# Fitting a minibinder to a sulfur carrier protein

A binder at this site has to cover greasy side chains while accommodating the charged and polar groups beside them, which are costly to strip of water. The target was the molybdopterin synthase sulfur carrier subunit from an unclassified Planctomycetota organism, and the binder was a 73-residue helical minibinder. Nothing here was measured: all structures and binding outcomes are computational predictions.

Target sequence: MRLTVTLDVLLFAGVRQAAGSDRISLDVPEPVTIGSLRGALAERLPKVADLIQVAMFAIGTEYADDDTVVPAGSTVACIPPVSGG

Starting binder: QDFVKIVEEQFEDFEKLVKGLKNYPSIKRMLRSEADDFILKIEKSEESDEEIMEEIEDFREDMAILVKIFLNQ

Here is the predicted structure of the unmutated complex.
């Protein structure tokens, strides 16, 4: 039996626009890392999977890389690139 | 009610905070887009003034999170 965690992800820019919502709830198998969360989000929003693959993620207000474990109850943000001109 | 003006003032306050950042033009464009989309949402809303003000505060809090993330780099 697989254990899952439900996480809310705060969305911005093109990812928010594609989702039609500021937030999305995902069920992610434990242990939850930013990497597995990125994958679950991309599966949920395939039209913007390219954006999600290059997006920055934050736990609270701190950037987190794909190897970072996401504690239960955390607030996570997905921020697509703000590429400079 | 002058909800649009409130959101515009929030954008201006946040934009000032990020002016010193290296990628400021791109960050400003993102903040402008978030505010424009939110303004369209509340302009079409049939909710009460109290509910719209709750949404404006929620929007402000979400933008504050985004700005803090940019400032933390």
């Amino acid at each position: 039996m697989r254990l899952t965690v439900t996480l809310d992800v705060l969305l911005f820019a093109g990812v928010r626009q594609a989702a039609g919502s500021d937030r999305i709830s995902l069920d992610v198998p434990e242990p939850v890392t930013i990497g597995s969360l990125r994958g679950a989000l991309a599966e949920r929003l395939p039209k913007v999977a390219d954006l999600i693959q290059v997006a920055m993620f934050a736990i609270g207000t701190e950037y987190a890389d794909d190897d970072t474990v996401v504690p239960a109850g955390s607030t996570v943000a997905c921020i697509p690139p703000v590429s400079g001109g | 009610q002058d909800f649009v003006k409130i959101v515009e003032e929030q954008f201006e306050d946040f934009e000032k905070l990020v002016k010193g950042l290296k990628n400021y033009p791109s960050i400003k464009r993102m903040l402008r887009s978030e505010a424009d989309d939110f303004i369209l949402k509340i302009e079409k809303s049939e909710e009460s003034d109290e509910e719209i003000m709750e949404e404006i505060e929620d929007f402000r809090e979400d933008m504050a999170i985004l700005v803090k993330i940019f400032l933390n780099q």

In the starting model, two binder helices faced the target. On helix 2, S26 and M30 lay against target V82, while E34 and D37 formed salt bridges with target R16. Helix 3 ran across target L10, F12, I79 and Y63, with polar contacts to target R23 and T61. Each variant was made from the running best, initially this design, and compared with it.

1. Variant P25E with R29H behaved as an improved binder in the predictions. Both positions sat on helix 2, and position 25 had no stable target contact before or after. Binder R29 had only grazed target S83, whereas H29 rested against the target's terminal G85. Binder M30 also lost its contact with target I79. The new contact with the tail may have helped, but neither substitution was tested alone. Both were carried forward.

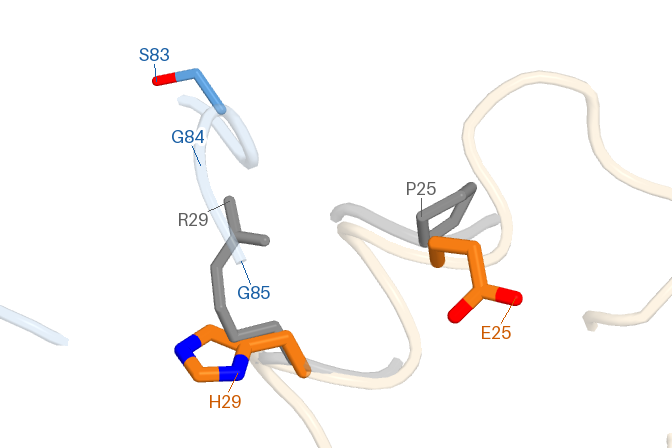
R29H and P25E with target S83, G84 and G85, showing old side chains in gray, new ones in orange and target residues in blue. Each close-up shows one of several predicted models, with close polar atoms joined by dashes; the text counts only contacts that most of the models share.

2. Let's talk about D37L with N72T. The pair was predicted to hurt binding severely. On helix 2, D37 had made a salt bridge with target R16 and a hydrogen bond with target Q17. On helix 3, N72 had hydrogen-bonded to target E62 and the backbone of target T61. The variant had no reliable bound structure. Leucine cannot replace those polar bonds and threonine has less reach than asparagine, so either could have contributed.

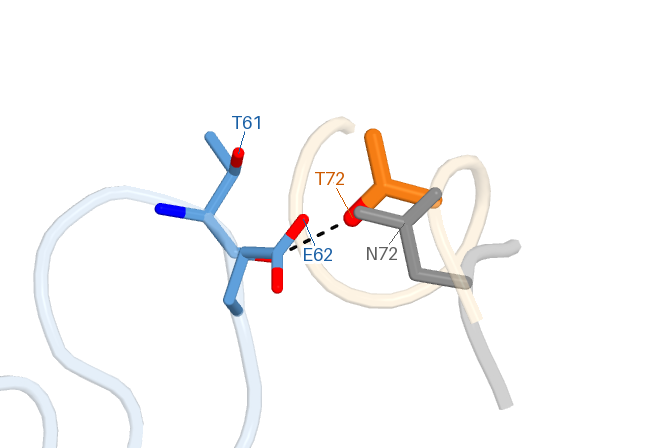
N72T with target T61 and E62.

3. With E34Q, the binder was predicted to hold the target far less avidly. E34, on helix 2, had leaned on target F12, hydrogen-bonded to the backbone of target A13 and paired with target R16. The variant could not be placed on the target with confidence. Glutamine keeps nearly the same shape but drops the negative charge, which suggests that the charge mattered here.

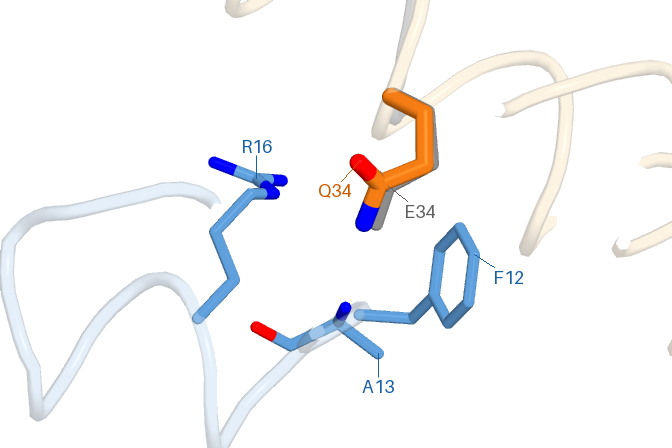
E34Q laid onto the earlier design's pose, with target F12, A13 and R16.

4. D37I with L66F was evaluated, and its predicted binding was much weaker than that of the running best. Isoleucine removed the carboxylate that had engaged target R16 and Q17. On helix 3, phenylalanine put a larger, rigid ring where L66 had nestled against target F12 and I79. No dependable binding arrangement emerged, and this pair alone could not separate lost charge from added bulk.

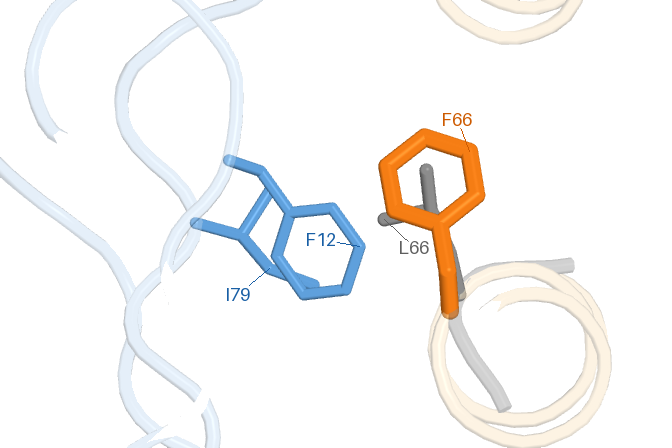
L66F with target F12 and I79.

5. E34Y with D37V made the binder a far looser one, according to the predictions. Together, these helix 2 substitutions removed both acids that had paired with target R16, and the model found no convincing placement. Tyrosine and valine offer hydrophobic surface, but that was probably a poor exchange for salt bridges and for the hydrogen bonds to target A13 and Q17.

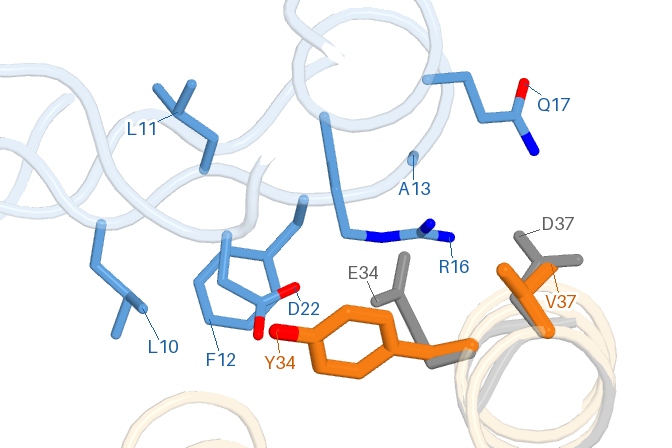
E34Y and D37V laid onto the earlier design's pose, with target residues including F12, A13, R16 and Q17.

6. Variant L66F behaved as a badly compromised binder in the predictions. Like the leucine before it, binder F66 sat against target F12 and I79, so the contacts alone did not explain the loss. One possibility is that the broad, flat ring fitted this space less well than a branched side chain. Tested alone, the substitution was enough to cause a large setback even with binder D37 intact.

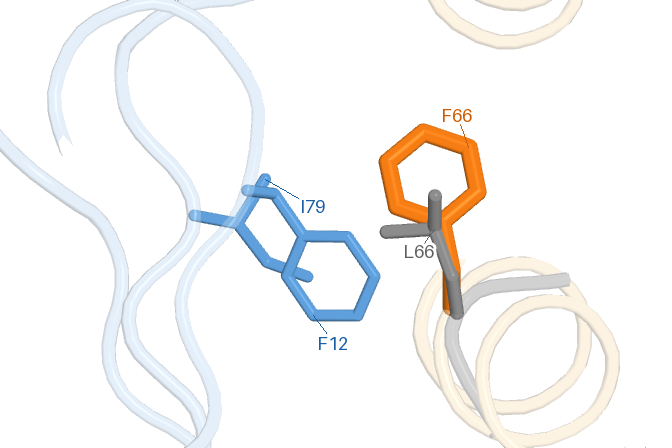
L66F beside target F12 and I79.

7. Consider F70L with N72S, near the end of helix 3. This pair hurt predicted binding. Binder F70 had covered target I79 and V82, while L70 merely brushed target Y63. S72 lost the asparagine's hydrogen bonds and only skimmed target T61, E62 and Y63. Binder M30 regained contact with target I79, evidently without making up the difference. Both smaller side chains seemed to fall short of their old partners, though their separate costs were unknown.

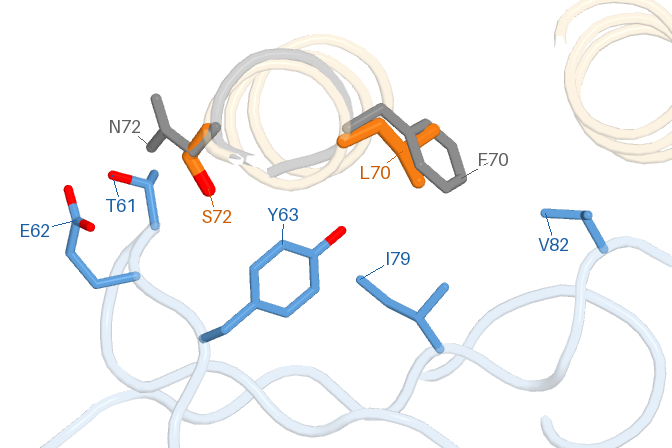
N72S and F70L with target T61, E62, Y63, I79 and V82.

8. With L66F and F70Y, the binder was expected to bind much less avidly. F66 still met target F12 and I79, but Y70 lay against target M56, leaving the contacts that F70 had made with target I79 and V82. Farther back on helix 3, binder D62 stopped packing against target L10. Because L66F had been so costly alone, the tyrosine's own effect could not be judged.

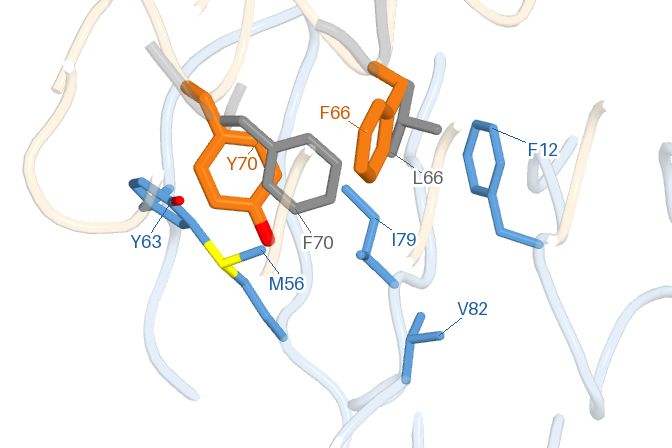
F70Y and L66F with target F12, M56, Y63, I79 and V82.

9. L66E was evaluated and was computed to bind far more weakly than the running best. It put a carboxylate at the helix 3 position that had faced target F12 and I79, and no trustworthy complex resulted. Neither of those side chains can compensate a buried negative charge, so the likely problem was the cost of removing water from glutamate, along with the loss of leucine's packing.

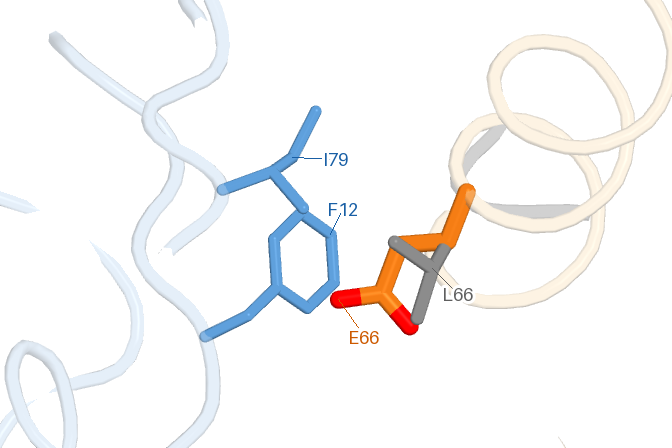
L66E laid onto the earlier design's pose, with target F12 and I79.

10. I27E with L66F gave what was predicted to be a much looser binder. I27, on helix 2, had made only glancing contact with target V82, while L66 had been seated against target F12 and I79. The variant's position on the target was uncertain. L66F could have accounted for the loss, so the result said little about glutamate at position 27.

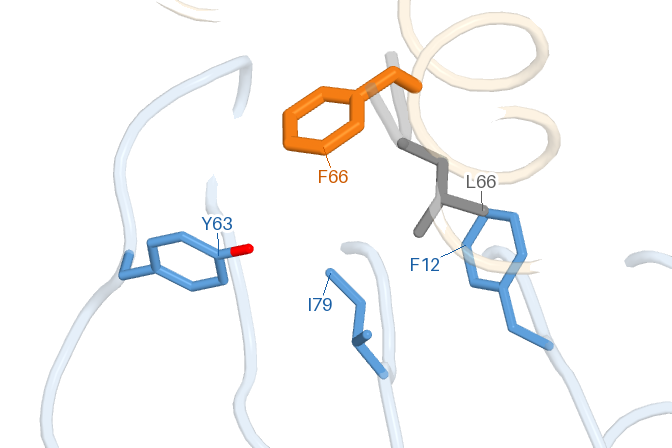
L66F with target F12, Y63 and I79.

11. Variant D62N behaved as an improved binder in the modelling. On helix 3, D62 had touched target L10 and formed a salt bridge with target R23, but it also sat close to the negative charge of target D22. Neutral N62 hydrogen-bonded to both target D22 and R23, and binder M30 recovered its contact with target I79. An amide can donate and accept hydrogen bonds, so turning a repulsion into a bond probably outweighed the lost salt bridge. D62N joined the running best.

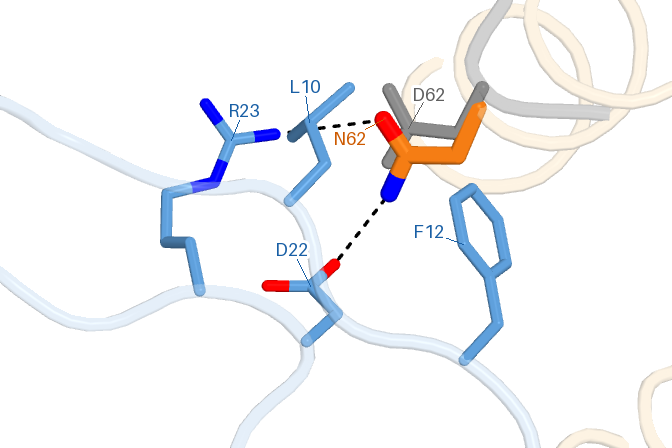
D62N with target L10, F12, D22 and R23.

12. Let's turn to K19R. It left predicted binding essentially unchanged. This position lay on helix 1, where neither lysine nor arginine made a lasting contact with the target. Exchanging one positive side chain for another away from the interface presumably gave the target little to respond to, and the substitution was not kept.

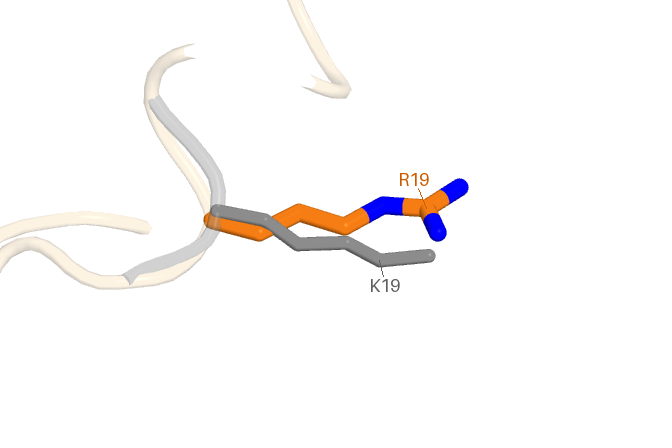
K19R, with no target residue close enough to be drawn.

13. With M30F and D58T, the binder was predicted to grip the target more avidly. On helix 2, M30 had contacted target A13, I79 and V82. F30 kept target A13 and V82 and exchanged I79 for F12. On helix 3, D58 had lacked a stable partner, and T58 lightly touched target D22. Aromatic packing may have helped, as may removing an acid near target D22, but the two effects were not separated. Both substitutions were carried forward.

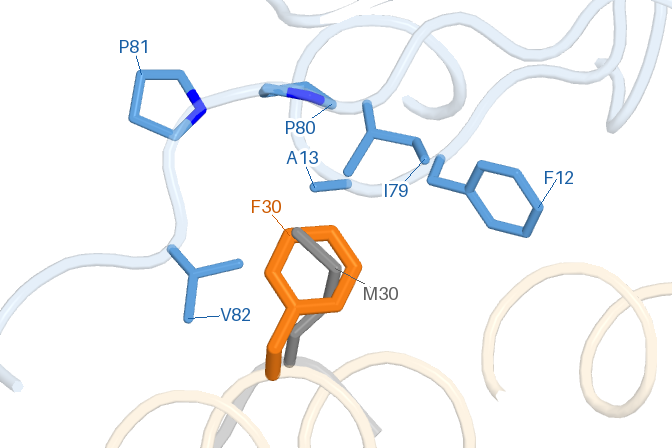
M30F with target F12, A13, I79, P80, P81 and V82.

14. S26E with L66K was evaluated, and its modelled binding fell far below that of the running best. Binder S26 had rested on target V82, and binder L66 on target F12 and I79. Both substitutions brought charge to hydrophobic contacts, and no reliable bound structure was found. Lysine at position 66 plausibly paid the same kind of burial cost as glutamate had, although S26E may have added to the damage.

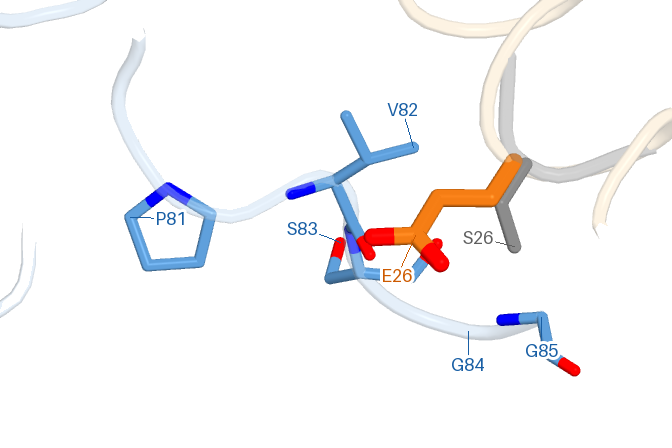
S26E laid onto the earlier design's pose, with target P81 through G85.

15. I27V made the binder neither appreciably tighter nor looser in the predictions. Isoleucine and the slightly smaller valine each just reached target V82 from helix 2. With so little contact at stake, trimming one carbon apparently mattered little. The running best kept I27.

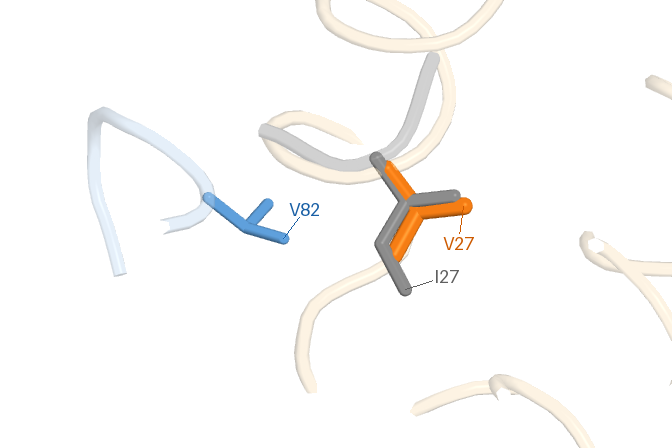
I27V with target V82.

16. Variant E15A with S26A behaved, in the modelling, much like the running best. Position 15 on helix 1 had no persistent target contact in either form, and on helix 2, A26 lay against target V82 just as serine had. This suggested that the serine hydroxyl was dispensable and that another small side chain could serve. Neither substitution was kept.

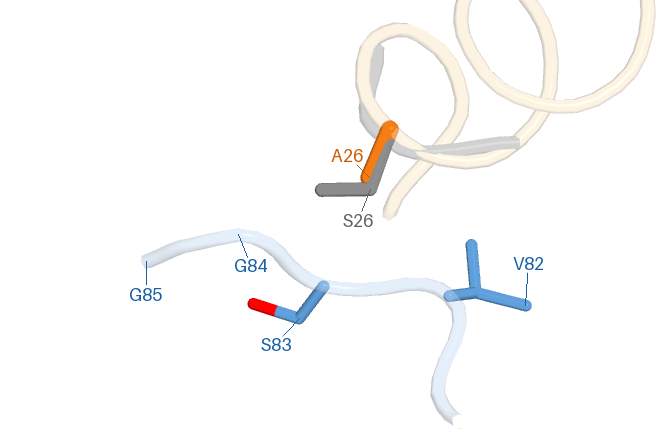
S26A with target V82, S83, G84 and G85.

17. Let's look at E34A with K68A. Together they sharply reduced predicted binding. On helix 2, A34 kept none of the glutamate's contacts with target F12, A13 and R16. On helix 3, A68 only grazed target T61, where lysine had packed. Elsewhere, binder D37 lost its packing against target R16, and binder N62 lost its hydrogen bond to target R23. Given the E34Q result, losing the acid was a likely cause, though K68A was never tested alone.

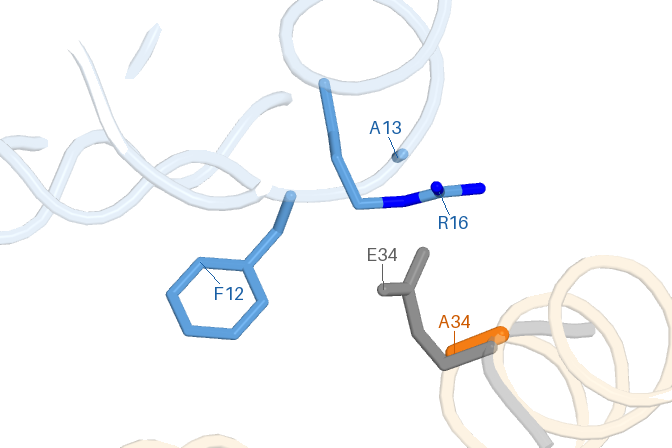
E34A with target F12, A13 and R16.

The overall best was the design from variant 13, carrying P25E, R29H, M30F, D58T and D62N. It was predicted to bind far better than the starting design, and its interface was modelled with confidence.

Final binder: QDFVKIVEEQFEDFEKLVKGLKNYESIKHFLRSEADDFILKIEKSEESDEEIMEEIETFRENMAILVKIFLNQ

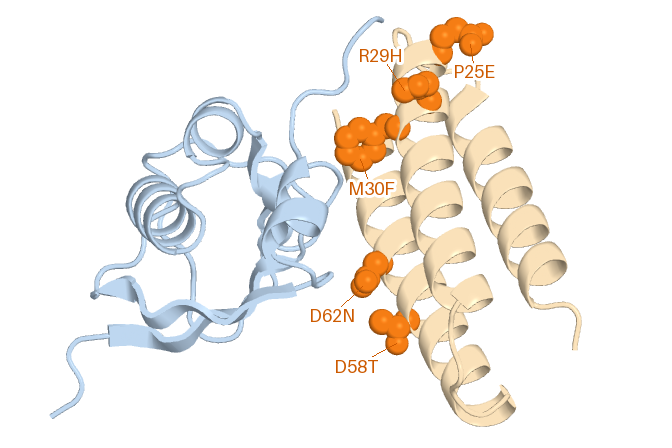
The whole final complex, with the target in pale blue, the binder in pale orange and side chains that differ from the start as orange spheres.

The predictions favored a closely fitted hydrophobic center, with binder F30, L66 and F70 covering target F12, I79 and V82. Leucine was preferred at position 66, and every variant with a ring or a charge there fared much worse. The support for phenylalanine at positions 30 and 70 came only from paired substitutions. Binder M63, I65 and I69 extended this surface but were never varied, while a small serine or alanine sufficed at position 26.

Around that center, the predictions favored polar groups matched to their neighbors. The clearest cases were glutamate at binder position 34, facing target R16 and the backbone of target A13, and neutral asparagine at binder position 62, between target D22 and R23. Binder D37 and N72 also looked worth keeping for their polar bonds, though neither was changed alone. The things to avoid, by these predictions, were neutralizing the acids facing target R16, placing an acid right beside target D22, and adding bulk or charge at binder position 66.